Scientist: What surface does this antibody Fv cover on its target, a peptidase S74 domain-containing protein from Actinomycetes? These are the starting sequences.

Target: MEPVTPAPASPSAPPPVSGGAEGEPVDGHRVLDAVAALPISTWRYQWEPEGVRHLGPMAQDWQSVIGLGADGRTIPTVDAIGVLLTSVQALERRVRELEGRLGRLTGVPGPPGPGG

Starting Fv: VH: QVQLVQSGAEVKKPGASVKVSCKASGYTFKYSVISWVRQAPGQGIEWMGWIKPIVGIANYAQKVQGRVTMTTDRSTSTAYMDLRSLRSDDTAVYYCARTPIATRRRPLDDGGMDVWGQGTTVTVSS VL: DVVMTQSPLSLPVTLGQPASISCRSSQSVVNSGGYNTLNWFQQRPGQSPRRLIYKASNRASGVPDRFSGSGSGTDFTLKISRVEAEDVGFYYCMQSLGNTATFGGGTKVEIK

Predicted structure:
Amino acid sequence: MEPVTPAPASPSAPPPVSGGAEGEPVDGHRVLDAVAALPISTWRYQWEPEGVRHLGPMAQDWQSVIGLGADGRTIPTVDAIGVLLTSVQALERRVRELEGRLGRLTGVPGPPGPGG
Amino acid sequence: QVQLVQSGAEVKKPGASVKVSCKASGYTFKYSVISWVRQAPGQGIEWMGWIKPIVGIANYAQKVQGRVTMTTDRSTSTAYMDLRSLRSDDTAVYYCARTPIATRRRPLDDGGMDVWGQGTTVTVSS
Amino acid sequence: DVVMTQSPLSLPVTLGQPASISCRSSQSVVNSGGYNTLNWFQQRPGQSPRRLIYKASNRASGVPDRFSGSGSGTDFTLKISRVEAEDVGFYYCMQSLGNTATFGGGTKVEIK
């Protein structure tokens, strides 16, 4: 199945709504910046025995820095995964940019595409 | 010195829009939430929403959902609140206020709205 | 939404006497870190609000020690140990547990 090039959108048309009302685009650079600032620790829920430890942000810190789906007490798993996926994509782009810049400085071309 | 300076008073007709600015100084802009509240004449304080410059995400009060857009410009350390389809009951003083976010150094003072702007009077009259 | 109820709505006081303002929330405002997400603000006539108390009992920088906050969970109190003329104005509690903040209706403090 060959890919199809989409037609350009009308310049005055509103952006399409994907899967639901009021979706907004996300700036991957800002999401990554926020993840870098997010405090990470070991912790336990108050109802858990003292020997239990989890690794990650506390819910109040998630609310403070990110805020997606936050209730001040829990971190929604679906939003945590979304933030991680966005951050990985932003990091991948930054690595590709840096490899390209390194290639220009050293005369070595950036990494080849797949199959190399 | 931490300071929030808001744009000047506005007089608008019903159906128009208003965009209030809030310029921050004296701290690193991205490390705070900017909240917007309003106070109608002789009334209490009503929360309108917040925006987080570090992540670029906003959250709005149900009463104004669909009519309000909050944005930031990190390069000028300025937050904006755009309220559309104005009605006479939107007449109020609008305030911005900041809340520092948690960081890896976990600030001691992480309560809400520790610094406020001077307020922007918006009058909606027919 | 978390509803914040303040009482009294109006509080006439004599200079030098104590004042006490109550704030109740419709549900606990304690976050996962065990902190009460409860703040108190003062709004003097013609001025912007300023924060007096955060985390229910912590005095903000520059706030005189005659102001104190107490309470936990759903019941909170702001106390002024000896009211001064400059304390006239409105006082508001605010909770910020989740993605929304809600203010109490306010209490007008005035000298009788």

Colleague: It covers two short helical stretches and the loops beside them. The structures and binding effects here come from prediction, so treat them as plausible estimates that have not been measured. Numbering is sequential along each chain. Heavy-chain residues carry HC, light-chain residues carry LC, and unlabelled residues are the target's.

HC I54, HC V55 and HC I57 cover a nonpolar patch formed by V31, A34, I66 and L68, while HC K30 and HC R74 form salt bridges with D33. HC CDR3 lies across A37, P39 and S64, and the LC loops meet Q60, Q63 and the stretch from G67 to R73.

Scientist: With that as the parent, what does HC V55I + HC R104G do?

Colleague: HC V55 rests against V31, A34 and I66, and HC R104 hydrogen-bonds to the backbone of A36 and A37. The pair is predicted to be tolerated, with no clear gain, so the parent stays. Isoleucine keeps the same partners, suggesting room for an extra carbon. Glycine loses the hydrogen bonds, so either they matter little or the other substitution compensates.

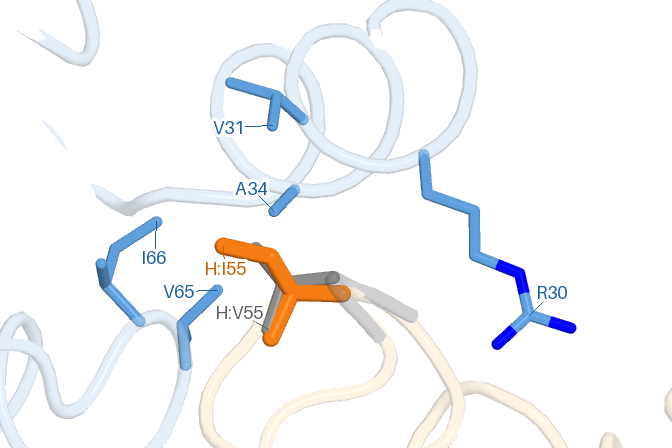
HC V55I is shown near R30, V31, A34, V65 and I66, with the old side chain gray, the new one orange and target residues blue. In every panel, a dashed line is a polar contact in that particular model; some don't hold up in repeat predictions, and the text doesn't count them.

Scientist: What about HC K52R + HC A102Y?

Colleague: HC K52 hydrogen-bonds to the Q63 backbone. HC A102 sits against P39 and D61, its backbone bonded to S64. This design is predicted to bind more weakly and is dropped. Arginine adds a bond to the S64 backbone and touches I66 and G67, but tyrosine finds no stable contact. The ring may be too large for the space alanine occupies.

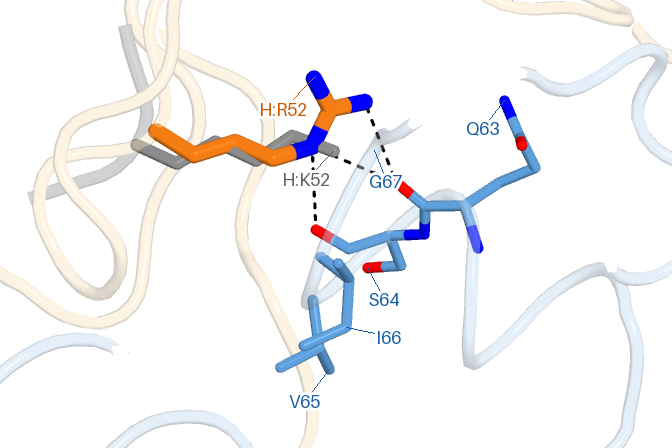
HC K52R is shown with Q63, S64, V65, I66 and G67.

Scientist: And HC V33I + HC T103L?

Colleague: HC V33 only grazes S64, as HC T103 does A37 and P39. The combination is predicted to be severely damaging, so the parent stays. There is no reliable model of the complex to read contacts from. Both side chains grow, so crowding is possible, but neither can be singled out.

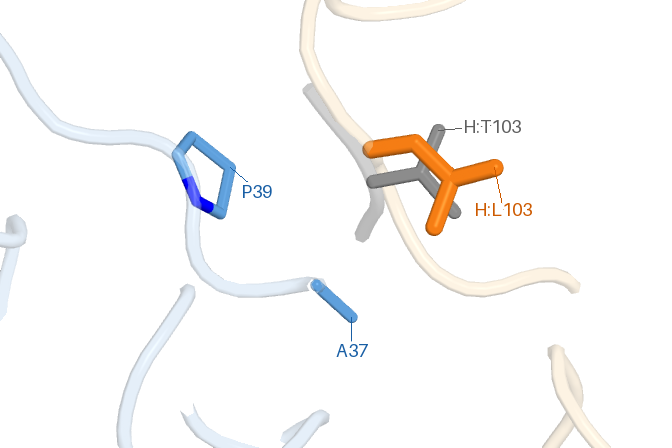
HC T103L is shown beside A37 and P39.

Scientist: How does HC I54Q + LC S28T + LC N99S fare?

Colleague: HC I54 lies against D33 and A34, LC S28 hydrogen-bonds to R73, and LC N99 bonds to the G67 backbone and touches A70. Predicted binding is far worse, and the design is set aside. Its placement is too uncertain to show new contacts. A polar amide may suit the A34 surface poorly, and serine may not reach G67, but those are guesses.

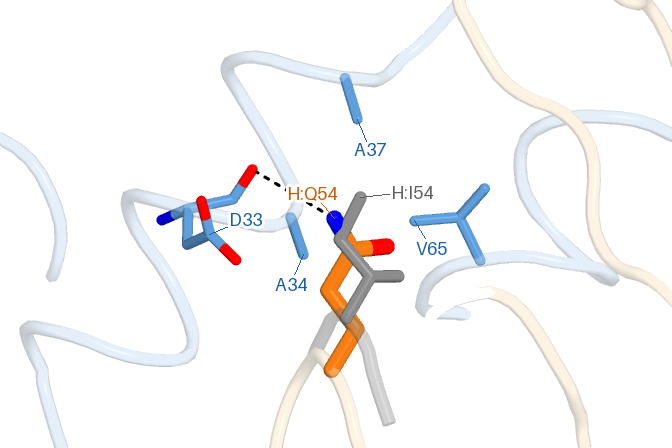
HC I54Q is shown with D33, A34, A37 and V65.

Scientist: What happens with HC T103V + LC G98P?

Colleague: HC T103 has its light contact with A37 and P39, and the LC G98 backbone hydrogen-bonds to Q63. These substitutions are expected to hurt badly and are not kept. Again no trustworthy complex emerges. Proline lacks a backbone NH and restricts the loop, which could disrupt the Q63 bond. But both designs that replace the HC T103 hydroxyl with a nonpolar group fare poorly, so that may contribute too.

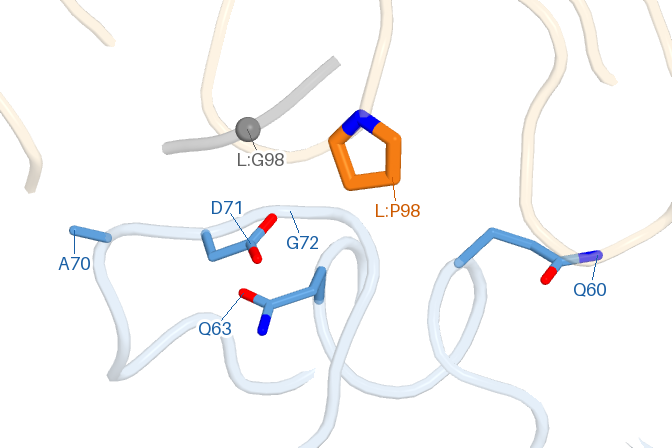
LC G98P is shown among Q60, Q63, A70, D71 and G72.

Scientist: Consider HC G56S + LC N31G + LC L97F.

Colleague: HC G56 brushes R30, LC N31 brushes Q60, G72 and R73, and LC L97 sits against G72 and R73. The design is predicted to bind much more weakly, leaving the parent in place. It has no dependable docked position. Exchanging glycines can alter loop shape, and phenylalanine might crowd G72, but the cause is unresolved.

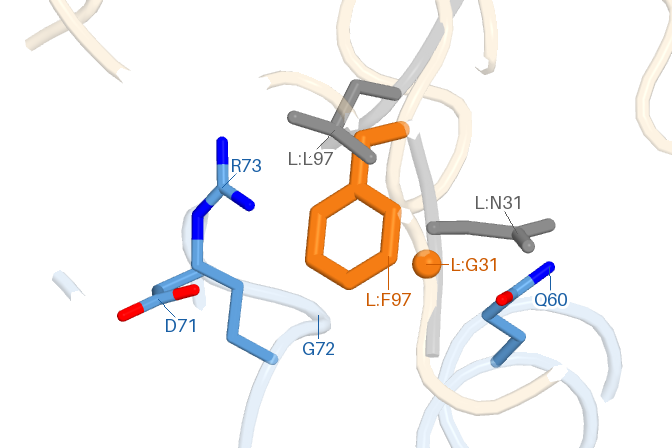
LC L97F and LC N31G are shown with Q60, D71, G72 and R73.

Scientist: What about HC K52R + LC S32H?

Colleague: HC K52 has its bond to the Q63 backbone. LC S32 hydrogen-bonds to Q60, pairs backbone to backbone with G72 and touches R73. Together the substitutions are predicted to strengthen binding, and this becomes the parent.

Histidine keeps the G72 and R73 contacts, nestles against W43, Y45, M58 and A59, and hydrogen-bonds to the A59 backbone. Its polar ring seems suited to a pocket offering both aromatic surfaces and backbone partners. Arginine again reaches S64, I66 and G67. Either could contribute, since neither appears alone.

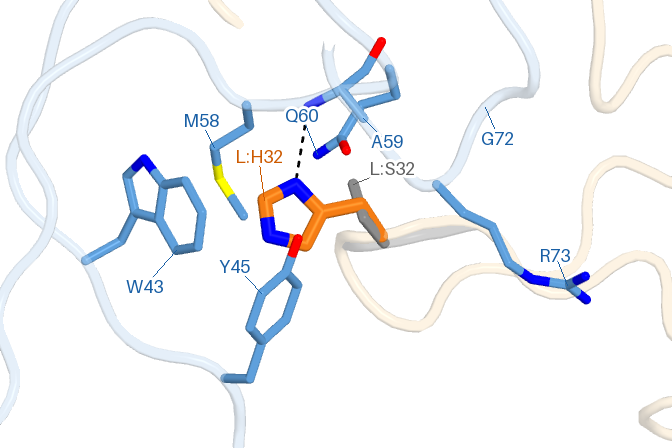
LC S32H is shown with W43, Y45, M58, A59, Q60, G72 and R73.

Scientist: From that parent, what does HC R104M + LC H32Y do?

Colleague: HC R104 touches A37 and bonds to its backbone, while LC H32 occupies the pocket just described. The change is predicted to be very damaging and is discarded. Methionine retains the A37 backbone bond and touches P39. Tyrosine contacts Y45, M58 and Q60 but loses W43, A59 and R73, and the bond from LC S28 to R73 goes too. Since an earlier design tolerates glycine at HC 104, a poor tyrosine fit is the likelier cause.

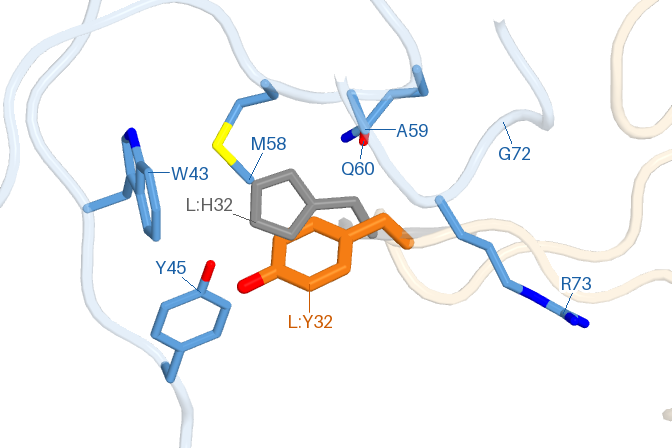
LC H32Y is shown with W43, Y45, M58, A59, Q60, G72 and R73.

Scientist: And HC D110N + LC G34Y?

Colleague: Neither original residue has a lasting target contact. Predicted binding is about unchanged, so the parent stays. Asparagine remains out of contact, while tyrosine lies against Q46 and bonds to its backbone. LC Y35 gains contact with Q60, but LC N99 no longer rests on G67, so gains and losses may cancel.

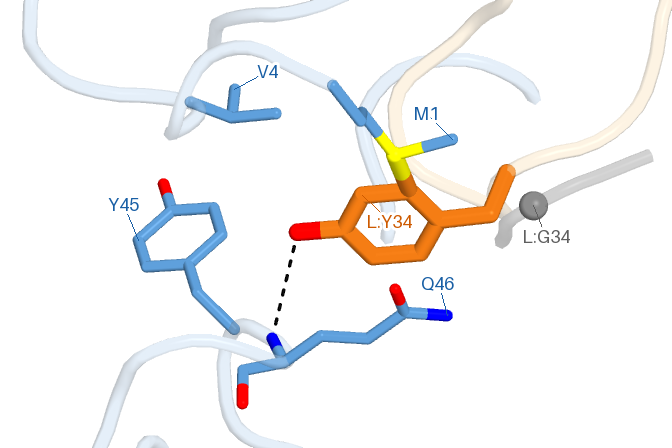
LC G34Y is shown with M1, V4, Y45 and Q46.

Scientist: How about HC P53Y + LC V29W?

Colleague: HC P53 just skims R30, and LC V29 skims R73. This pair is predicted to weaken binding and is not carried forward. Tryptophan spreads over D71 and R73, and the HC 53 backbone bonds to R30. However, HC K30 loses its salt bridge with D33, and HC R52 and HC A102 lose their bonds to S64. The bulky rings may shift the Fv, trading central contacts for peripheral ones.

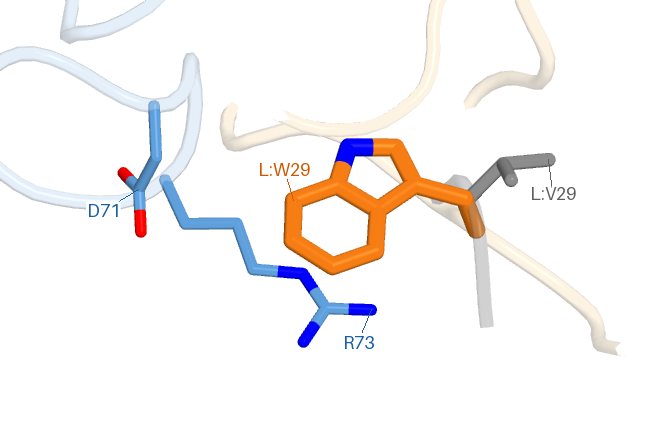
LC V29W is shown beside D71 and R73.

Scientist: What comes of HC A102S + HC G112A + LC G34Y?

Colleague: The HC A102 backbone bonds to S64, while HC G112 and LC G34 make no regular contact. This design is predicted to bind more tightly and becomes the parent. Tyrosine lies against Q46, and the LC N31 backbone now bonds to Q46 too. Serine only lightly touches A37, P39, D61 and V65, and alanine stays off the target. HC V33 and HC R52 settle against S64, although hydrogen bonds to it are lost.

The tyrosine's earlier design shows no gain, so its contact is probably not the whole explanation. Replacing glycines might also stiffen the loops.

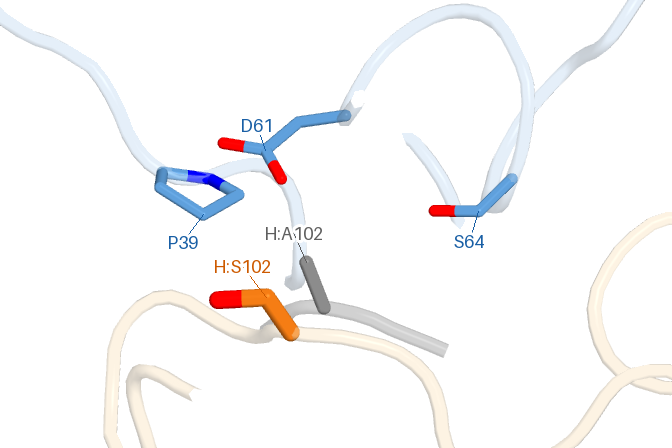
HC A102S is shown with P39, D61 and S64.

Scientist: What does HC Y31D + HC R52Q do to that parent?

Colleague: HC Y31 grazes A37. HC R52 bonds to the Q63 backbone and lies along S64, I66 and G67. The design is predicted to bind far worse and is dropped, with no credible complex to inspect. Glutamine is shorter than lysine or arginine and lacks their charge, so it may serve those backbone carbonyls poorly. Aspartate also adds negative charge on the side facing D33.

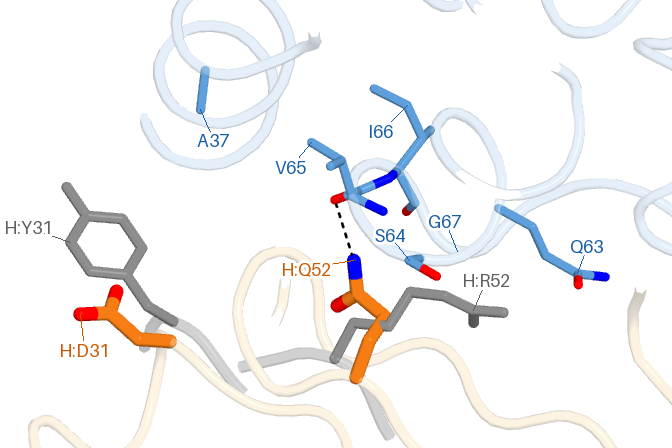
HC R52Q and HC Y31D are shown with A37, Q63, S64, V65, I66 and G67.

Scientist: And LC H32S + LC S96T?

Colleague: LC H32 fills the pocket by W43 and Y45, whereas LC S96 has no consistent contact. These are expected to hurt greatly, so the parent stays. The Fv cannot be placed with any certainty. Emptying the pocket plausibly costs something, but the starting design docks with serine there, so threonine or the intervening substitutions may also matter.

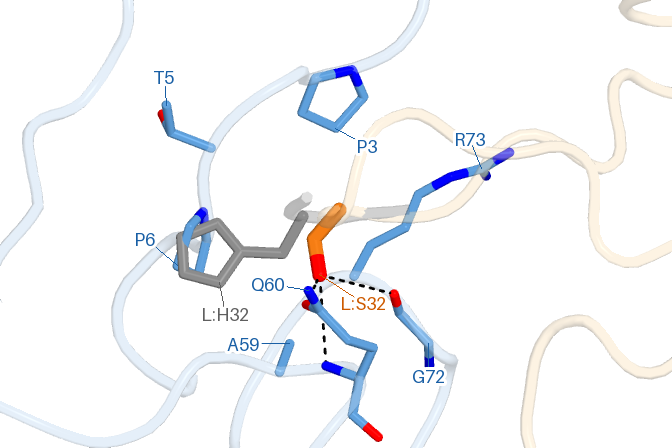
LC H32S is shown with P3, T5, P6, A59, Q60, G72 and R73.

Scientist: What about HC D110N + LC Y35D?

Colleague: HC D110 has no stable contact, and LC Y35 only brushes Q60. The pair is predicted to be advantageous and becomes the parent. Neither new residue holds a contact with the target, so direct contacts do not explain the gain. An effect on loop shape is possible, though HC D110N gives no gain in its earlier pairing.

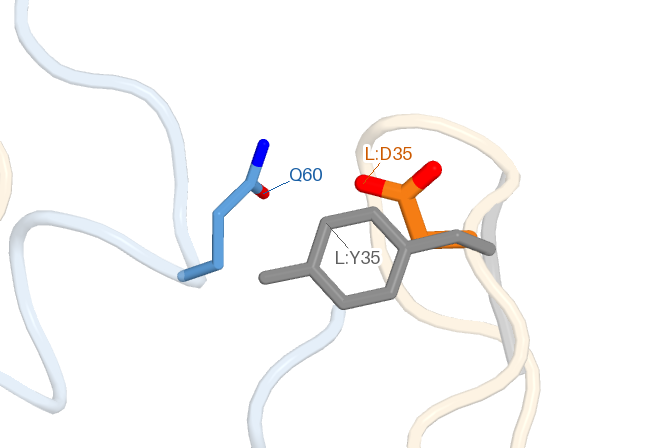
LC Y35D is shown near Q60.

Scientist: Which design is best overall?

Colleague: That one, carrying HC K52R + HC A102S + HC D110N + HC G112A + LC S32H + LC G34Y + LC Y35D. It is predicted to bind far better than the start, and its interface is modelled with confidence.

Final Fv: VH: QVQLVQSGAEVKKPGASVKVSCKASGYTFKYSVISWVRQAPGQGIEWMGWIRPIVGIANYAQKVQGRVTMTTDRSTSTAYMDLRSLRSDDTAVYYCARTPISTRRRPLDNGAMDVWGQGTTVTVSS VL: DVVMTQSPLSLPVTLGQPASISCRSSQSVVNHGYDNTLNWFQQRPGQSPRRLIYKASNRASGVPDRFSGSGSGTDFTLKISRVEAEDVGFYYCMQSLGNTATFGGGTKVEIK

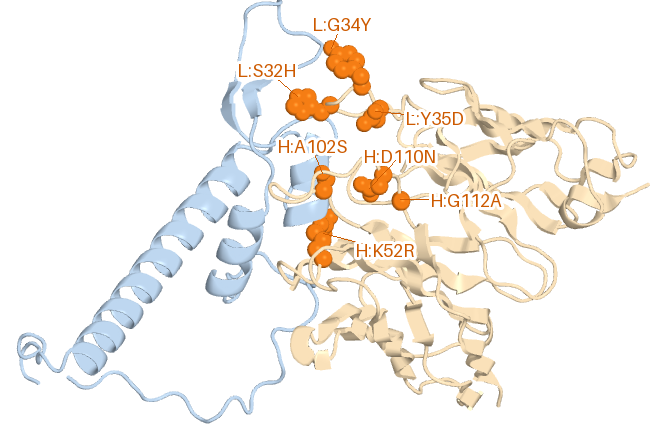
The whole final complex is shown with the target pale blue, the binder pale orange and side chains that differ from the start as orange spheres.

Scientist: So what does this target want from a binder?

Colleague: The predictions favor aliphatic side chains at HC 54, 55 and 57 over the patch around A34, I66 and L68, with positive charges at HC 30 and 74 beside D33. They favor a long, basic residue at HC 52 to reach the Q63 backbone, and a small one at HC 102. On the light chain, they favor histidine at LC 32 in the W43 and Y45 pocket, with tyrosine accommodated at LC 34 against Q46. LC L97, LC G98 and LC N99 stay in place along Q63 and the G67 to R73 loop.

They argue against large rings at HC 53, HC 102, LC 29, LC 32 and LC 97, nonpolar replacements at HC 103, and proline at LC 98. Each warning is tentative, because every design changes several residues at once.